Nanobody edits at a helical site on an XRE family transcriptional regulator

A phenylalanine on the face of a helix was the most distinctive residue of this site on the target, an XRE family transcriptional regulator. Around it lay other aromatic rings, charged side chains and loops with accessible backbone.

Target sequence: MKFATWLRRKRESLSYTQAFVAKNLGVTRQAIVRWENANTRPNYEMLLRLLDFYGCSNDEILEFLNTIRI

Starting nanobody, numbered sequentially rather than by an antibody scheme: QVQLQESGGGLVQAGGSLRLSCAASGGDDELILMAWFRQAPGKAREFAAGIHVKAGRTDYEDSVKGRFTISRDNAKNTMYLQMNSLKPEDTAVYYCAALTVGRFMRLGSEDTYNYWGKGTQVTVSS

Structure prediction before any mutation:
């Protein structure tokens, strides 16, 4: 599973809208859209905040890291 | 604006149990995090337990792991702290805290939370 698809599925599993996530991370909704369409990737700091915001467990973080392995 | 009301504090003998409740009301914003902090006499307020509302992930301060269990009833918008095997050092005012909107920080950081209850006293006698 690619990182963009993983991020979208995780957000949807929490029933969060893109707008809600953007508001709480201090980014535009378009930034979330671009991440979830694989147009851009969040930087390290933003990624860590996003995973923590989604309440990811250690196992989920490992699963996510495998999505970015080339 | 969210209002938080704690209840369930009291006096209990060492080895006993208490269940704290925190009811959240008055806000339309989704709750992201809820947590319990405690402040012993003469000490700084410190994290005890927290929960990510939607994900269900919990975290505990080391000294309470295995003895305290945080949980939440989403239908009632109420968080609980089941405190078992209580010790005199658990004596403190226990505060409910919540995050609804804002720049997300760490679950165990006091600065993360934008709403606070008035606290409920827990006293554990030896």
């Amino acid at each position: 599973m690619k990182f963009a698809t993983w991020l979208r599925r995780k957000r949807e599993s929490l029933s969060y809208t893109q707008a809600f996530v953007a508001k709480n991370l201090g980014v535009t909704r378009q930034a979330i859209v671009r991440w979830e369409n694989a147009n851009t990737r969040p930087n390290y700091e933003m990624l860590l905040r996003l995973l923590d915001f989604y309440g990811c467990s250690n196992d989920e973080i490992l699963e996510f890291l495998n999505t970015i392995r080339i | 604006q969210v209002q938080l009301q704690e209840s369930g504090g009291g006096l209990v003998q060492a080895g006993g149990s208490l269940r704290l409740s925190c009811a959240a009301s008055g806000g339309d914003d989704e709750l992201i995090l809820m947590a319990w902090f405690r402040q012993a006499p003469g000490k700084a307020r410190e994290f005890a337990a927290g929960i990510h509302v939607k994900a269900g992930r919990t975290d505990y301060e080391d000294s309470v792991k295995g003895r305290f269990t945080i949980s939440r009833d989403n239908a009632k918008n109420t968080m609980y702290l089941q405190m078992n095997s209580l010790k005199p050092e658990d004596t403190a005012v226990y505060y409910c805290a919540a995050l609804t909107v804002g720049r997300f920080m760490r679950l165990g950081s006091e600065d993360t939370y934008n709403y606070w209850g008035k606290g409920t006293q827990v006293t554990v006698s030896s």

In the starting model, the binder's CDR1 covered that ring, target Phe20. CDR2 lay against target Leu14, Tyr16 and the stretch from Phe53 to Cys56, while CDR3 reached target Lys23, Asn24, Asp52 and Phe53. Each design was made from, and compared with, the best so far, called the parent. All structures and effects came from computation, not experiment.

The edit K54R was computed to be favorable and was carried forward. In CDR2, arginine lay against target Leu14 and Tyr16 just as lysine had, so the local contacts did not explain the gain. Elsewhere, binder Met105 met target Phe53 and binder Arg103 no longer sat near target Arg49, possibly easing repulsion, although contacts with target Lys23 and Asp52 were lost.

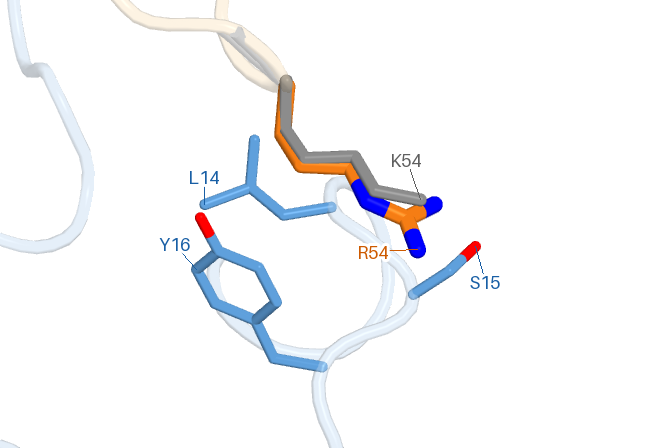
K54R beside target Leu14, Ser15 and Tyr16, with the old side chain gray, the new one orange and the target blue. These views use one predicted model apiece and draw its polar contacts as dashes; the text counts only contacts that most of the models share.

I32N/R54M/T100D underperformed severely in silico. No reliable pose emerged. In the parent, binder Ile32 had rested on target Phe20 and Phe53, while binder Thr100 only grazed target Asn24. A polar amide may suit those rings poorly, but the three edits could not be separated.

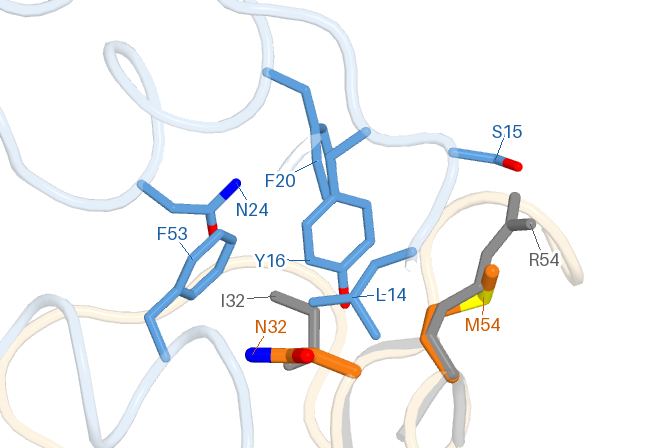
R54M and I32N, overlaid on the parent's pose, near target Leu14, Tyr16, Phe20 and Phe53.

E30P/I32V/G108S was predicted to improve binding and became the parent. In CDR1, Pro30 kept the contact with target Phe20, and Val32 still touched target Phe20 and Phe53. Binder position 108 made no lasting contact before or after. Binder Asp29 now also met target Phe20, binder Val101 regained target Lys23, and the backbone of binder Thr100 hydrogen-bonded to target Asn24. Proline may have steadied CDR1, though no single edit could be credited.

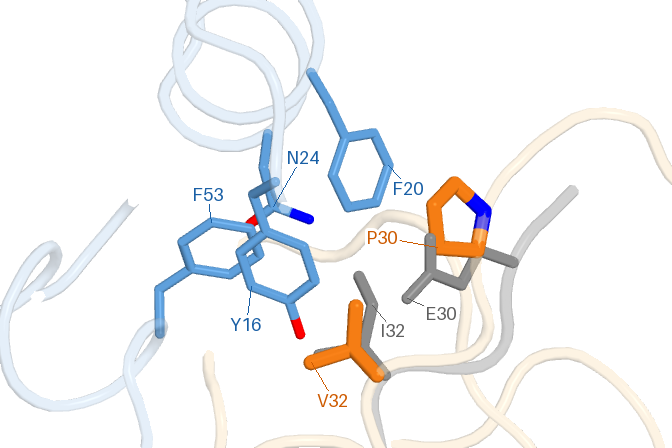
I32V and E30P near target Phe20 and Phe53.

A55S was computed to be strongly unfavorable. Binder Ala55 had sat against target Gly55, and serine added a hydrogen bond to that glycine's backbone. However, binder His52 switched its hydrogen bond from the backbone of target Phe53 to that of Asp52 and left target Tyr54, while the parent's salt bridge from binder Asp29 to target Lys23 disappeared. Accommodating the hydroxyl apparently disturbed the wider fit.

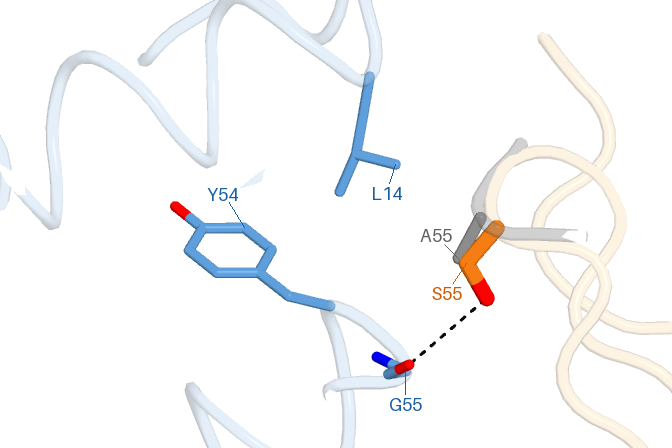
A55S near target Leu14, Tyr54 and Gly55.

The R54G design was expected to be a weaker binder. In the parent, Arg54 lay along target Leu14 and Tyr16 and hydrogen-bonded to the backbone of target Leu14 and Ser15. Glycine, lacking a side chain, scarcely reached this patch, and CDR3 also lost contacts with target Asn24.

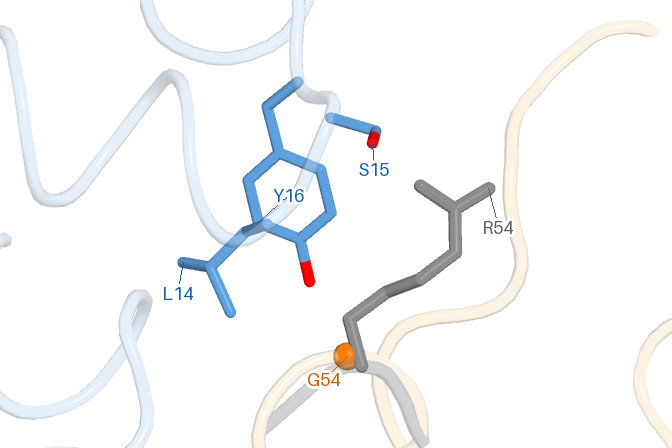
R54G near target Leu14, Ser15 and Tyr16.

R54N was predicted to impair binding greatly. Asparagine retained the hydrogen bond to target Leu14 but lost the one to Ser15, along with the packing against Leu14 and Tyr16. A short polar group thus seemed no substitute for arginine, although the contacts did not explain why the penalty exceeded glycine's.

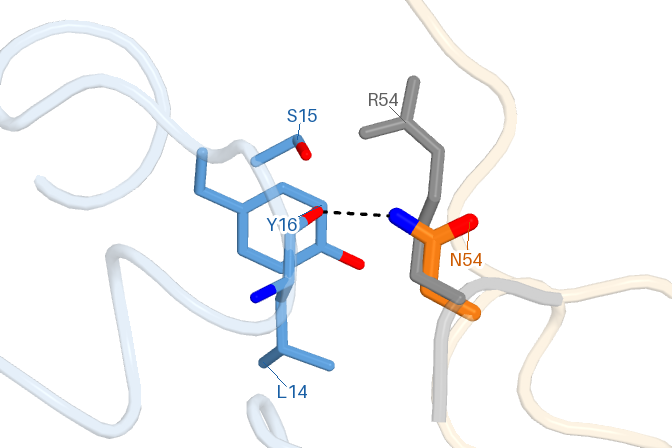
R54N near target Leu14, Ser15 and Tyr16.

With P30R/V32I/R54K, the design underperformed the parent by a wide margin in silico. Binder Ile32 still touched target Phe20 and Phe53, but Arg30 lost proline's contact with Phe20, and Lys54 kept only target Tyr16, without the backbone hydrogen bonds. Binder Asp29 also lost target Phe20 and Lys23. Either CDR could have accounted for the decline.

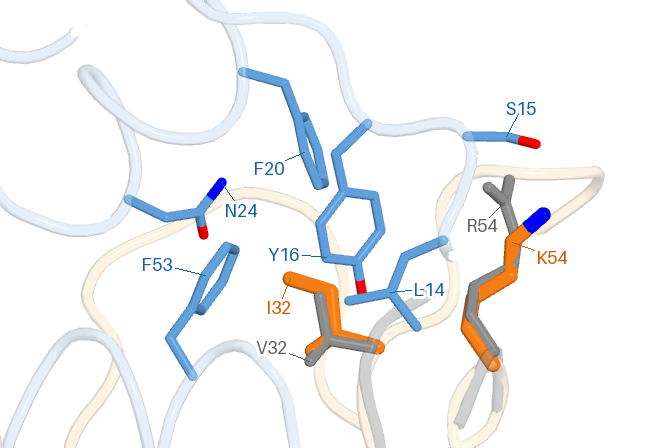
R54K and V32I near target Leu14, Tyr16, Phe20 and Phe53.

L99P outperformed the parent in silico and was retained. Neither leucine nor proline at this CDR3 position held a steady contact with the target, so the effect was presumably indirect, perhaps through proline's restriction of the loop backbone. Binder Phe104 came to rest on target Arg49, and binder Arg106 formed a salt bridge with target Asp52. These gains apparently outweighed the loss of hydrogen bonds to target Ser15 and Asn24 and of a contact with target Ser57.

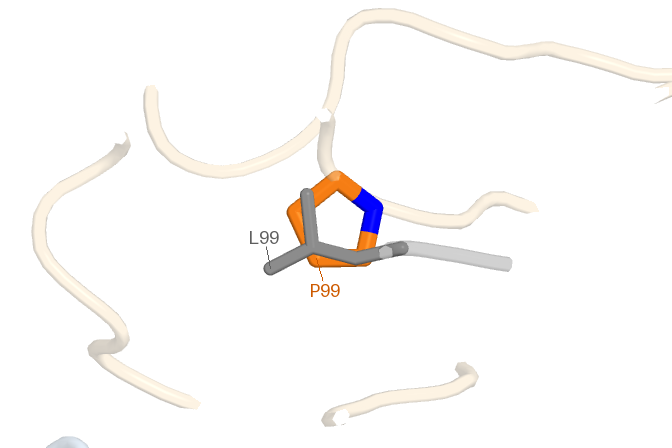
L99P, with no target residue close enough to be drawn.

D29T/R54E/G102A was computed to be highly unfavorable. Binder Thr29 lost aspartate's salt bridge with target Lys23 and only brushed target Phe20. Binder Glu54 still lay against target Leu14 and Tyr16, but the backbone hydrogen bond was gone, as expected when a carboxylate replaces a donor. Binder position 102 remained peripheral. The share of each edit was unresolved.

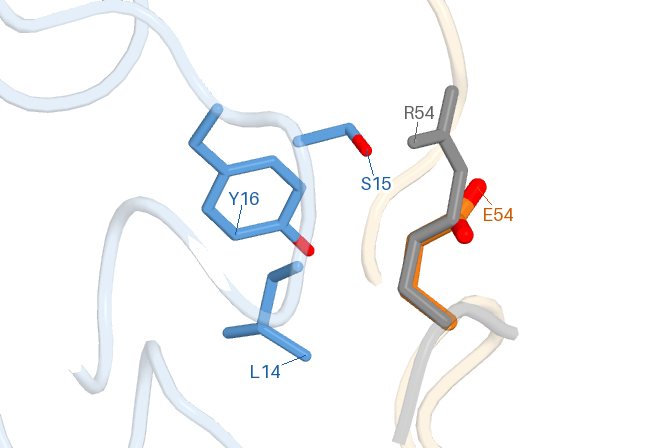
R54E near target Leu14, Ser15 and Tyr16.

P30F was expected to give a much weaker binder. Phenylalanine touched target Phe20 as proline had, and no contact was lost, leaving the result unexplained by contacts alone. Proline's compact shape or constrained backbone may have mattered more than added hydrophobic surface.

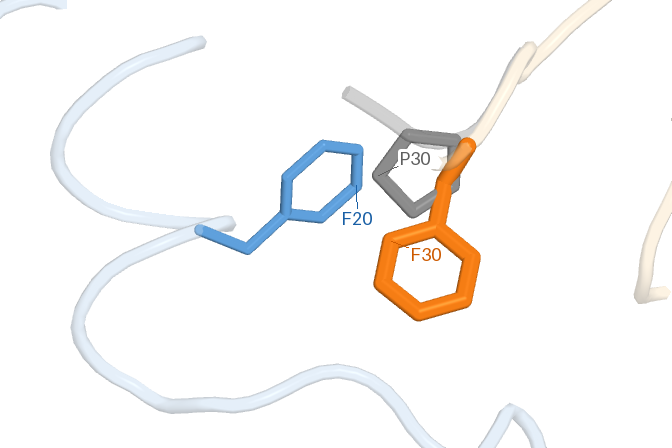
P30F near target Phe20.

For G102K, the prediction was sharply impaired binding. Binder Gly102 had skimmed target Asn24 and Arg49, whereas lysine skimmed only Asn24. Binder Arg103 now touched target Arg49, and the salt bridge from binder Arg106 to target Asp52 was lost. A long, positive side chain near the target's arginine may have rearranged CDR3.

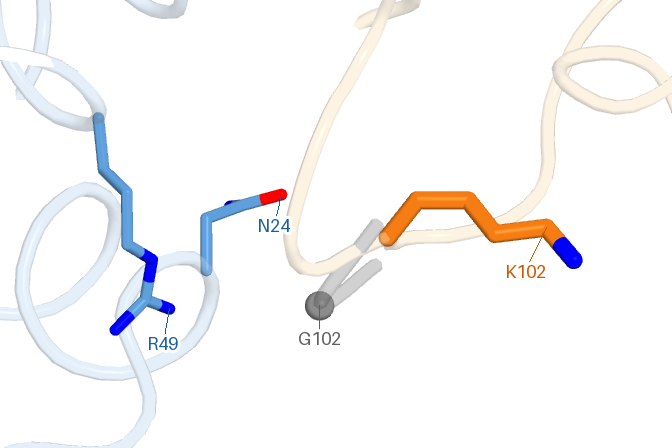
G102K near target Asn24 and Arg49.

R54L underperformed markedly in silico. Leucine preserved the packing against target Leu14 and Tyr16 but could not hydrogen-bond to the Leu14 backbone, and gains elsewhere did not compensate. Together with the asparagine design, this suggested that the patch favored packing and hydrogen bonding from one long side chain.

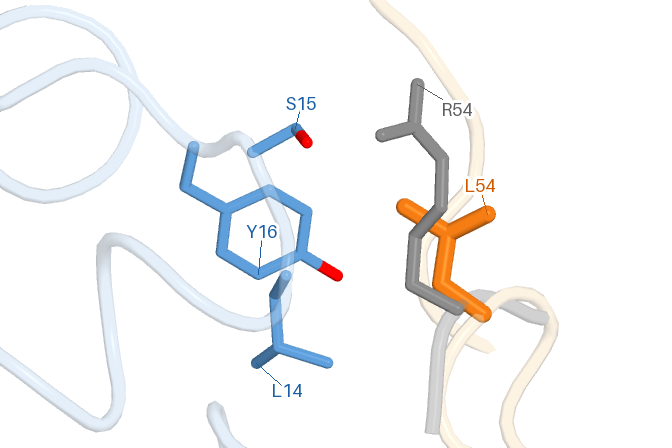
R54L near target Leu14, Ser15 and Tyr16.

The computed effect of H52W was very unfavorable. Binder His52 had hydrogen-bonded to the backbone of target Phe53 while fitting against target Tyr54 and Gly55. Tryptophan lost that bond and lay on target Asp52 and Gly55 instead. Binder Ala55 left target Gly55 and binder Arg106 lost its salt bridge, suggesting that the larger ring crowded its neighbors.

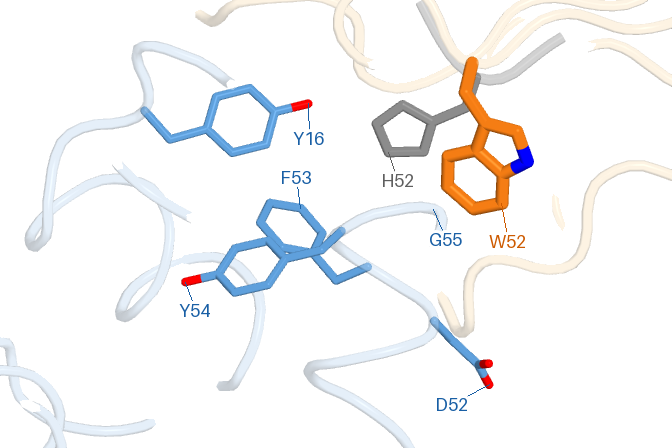
H52W near target Asp52, Phe53, Tyr54 and Gly55.

D29Q/P30R/R57A was predicted to impair binding severely. The complex could not be modelled with confidence, so its contacts were unknown. The edits removed the charge paired with target Lys23, the proline against target Phe20 and the arginine bonded to the backbone of target Cys56, any of which could have mattered.

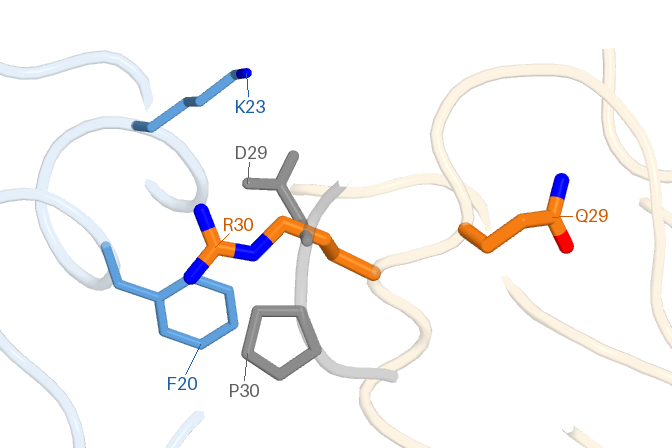
P30R and D29Q near target Phe20 and Lys23.

The A55D design was expected to be a far weaker binder. It yielded no dependable pose. Alanine's methyl group had sat against target Gly55, where a carboxylate would probably lose water without finding a countercharge. As with serine, the position appeared intolerant of a larger, more polar group.

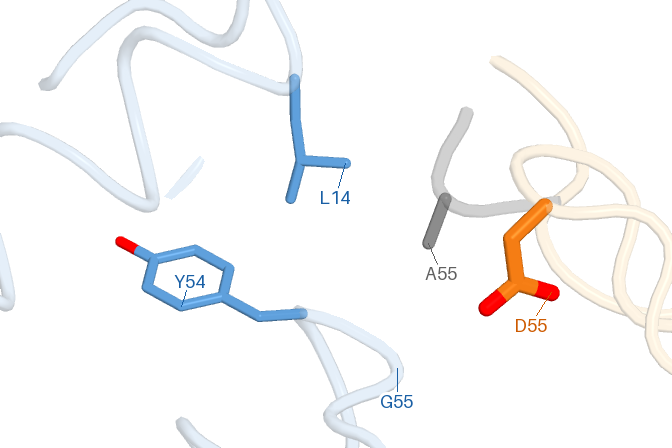
A55D near target Leu14, Tyr54 and Gly55.

P30I/R54P/A55P underperformed heavily in silico. The binder could not be placed reliably on the target. Consecutive prolines may have distorted CDR2, besides removing the arginine that bonded to target Leu14, but the simultaneous edit beside target Phe20 prevented a firm attribution.

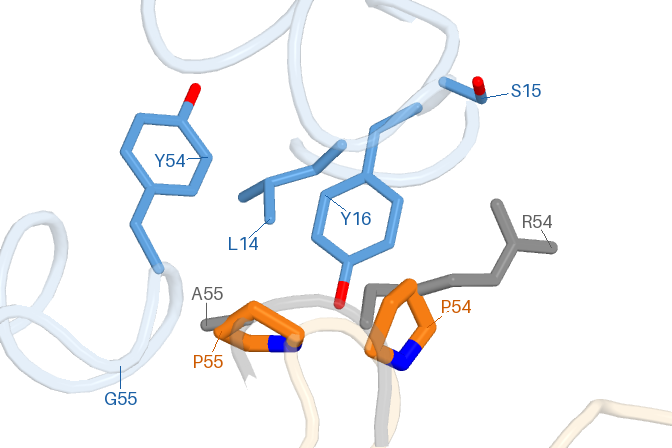
R54P and A55P near target Leu14, Tyr16, Tyr54 and Gly55.

G102S was computed to be unfavorable. Serine, like glycine, made only glancing contact with target Asn24 and Arg49, and the backbone of binder Arg103 gained a hydrogen bond to target Arg49. The contacts did not explain the decline, though both this result and lysine's would fit a CDR3 conformation that relies on glycine's flexibility.

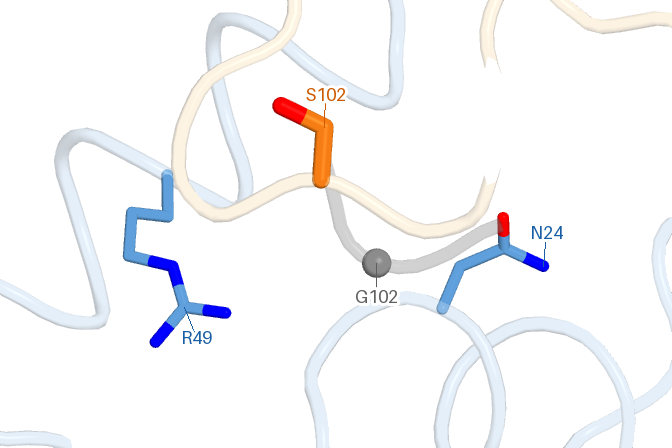
G102S near target Asn24 and Arg49.

D29S was predicted to impair binding. Binder Asp29 had leaned on target Phe20 and paired with target Lys23, whereas the shorter, neutral serine hardly reached either. A new backbone hydrogen bond between binder Gly102 and target Asn24 apparently did not make up the loss.

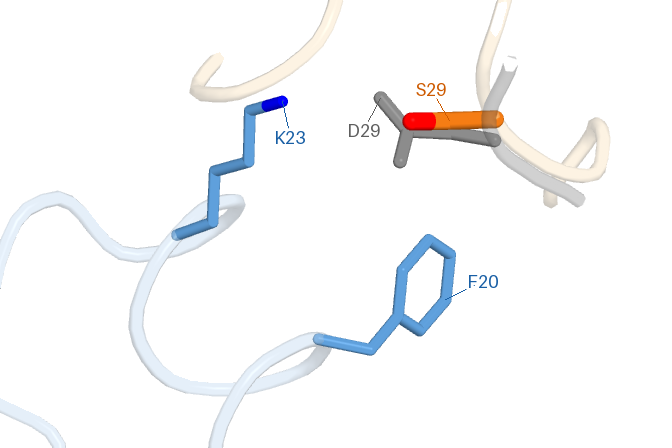
D29S near target Phe20 and Lys23.

D29F/H52Y/V101T was expected to produce a much weaker binder. Binder Phe29 had no stable contact in place of the salt bridge, and binder Tyr52 hydrogen-bonded to the backbone of target Asp52 instead of Phe53, losing target Tyr54. Binder Thr101 kept valine's contacts with target Lys23 and Asn24, while binder Phe104 shifted from target Arg49 to Asp52 and Phe53. The first two edits seemed the likelier causes, but neither was tested alone.

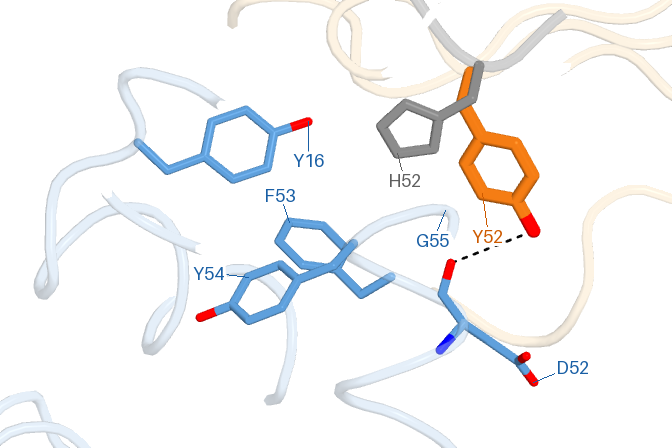
H52Y near target Asp52, Phe53, Tyr54 and Gly55.

The best design overall carried E30P/I32V/K54R/L99P/G108S. It far outperformed the starting nanobody in silico, and its interface was predicted with moderate confidence.

Final sequence: QVQLQESGGGLVQAGGSLRLSCAASGGDDPLVLMAWFRQAPGKAREFAAGIHVRAGRTDYEDSVKGRFTISRDNAKNTMYLQMNSLKPEDTAVYYCAAPTVGRFMRLSSEDTYNYWGKGTQVTVSS

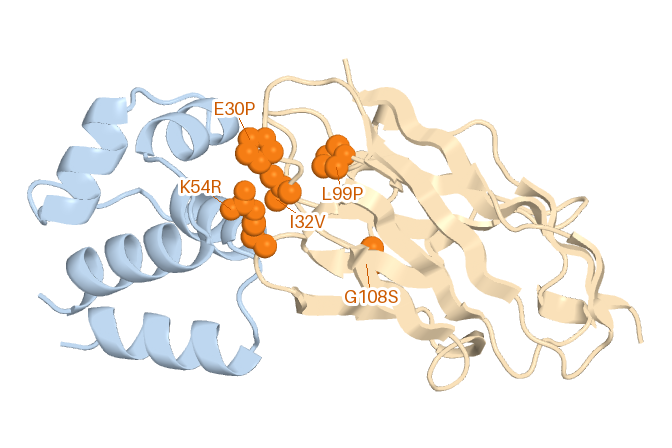
The final complex, with the target pale blue, the binder pale orange and the side chains that differ from the start as orange spheres.

Against this target, the predictions favored compact nonpolar CDR1 residues, Pro30 on target Phe20 and Val32 on target Phe20 and Phe53, beside an acidic Asp29 paired with target Lys23. In CDR2 they favored side chains that hydrogen-bond to the target's backbone, namely His52 at target Phe53, a long Arg54 at target Leu14 and, less directly tested, Arg57 at target Cys56, with a small Ala55 against target Gly55. In CDR3 they favored Pro99 and Gly102, probably for loop shape, with Val101 against target Lys23 and Asn24, Phe104 on target Arg49, Met105 on target Asp52 and Phe53, and Arg106 paired with target Asp52. They disfavored removing the charge at binder position 29, placing large aromatic rings at 30 or 52, shortening the arginine at 54, adding polar groups at 55 and replacing the glycine at 102.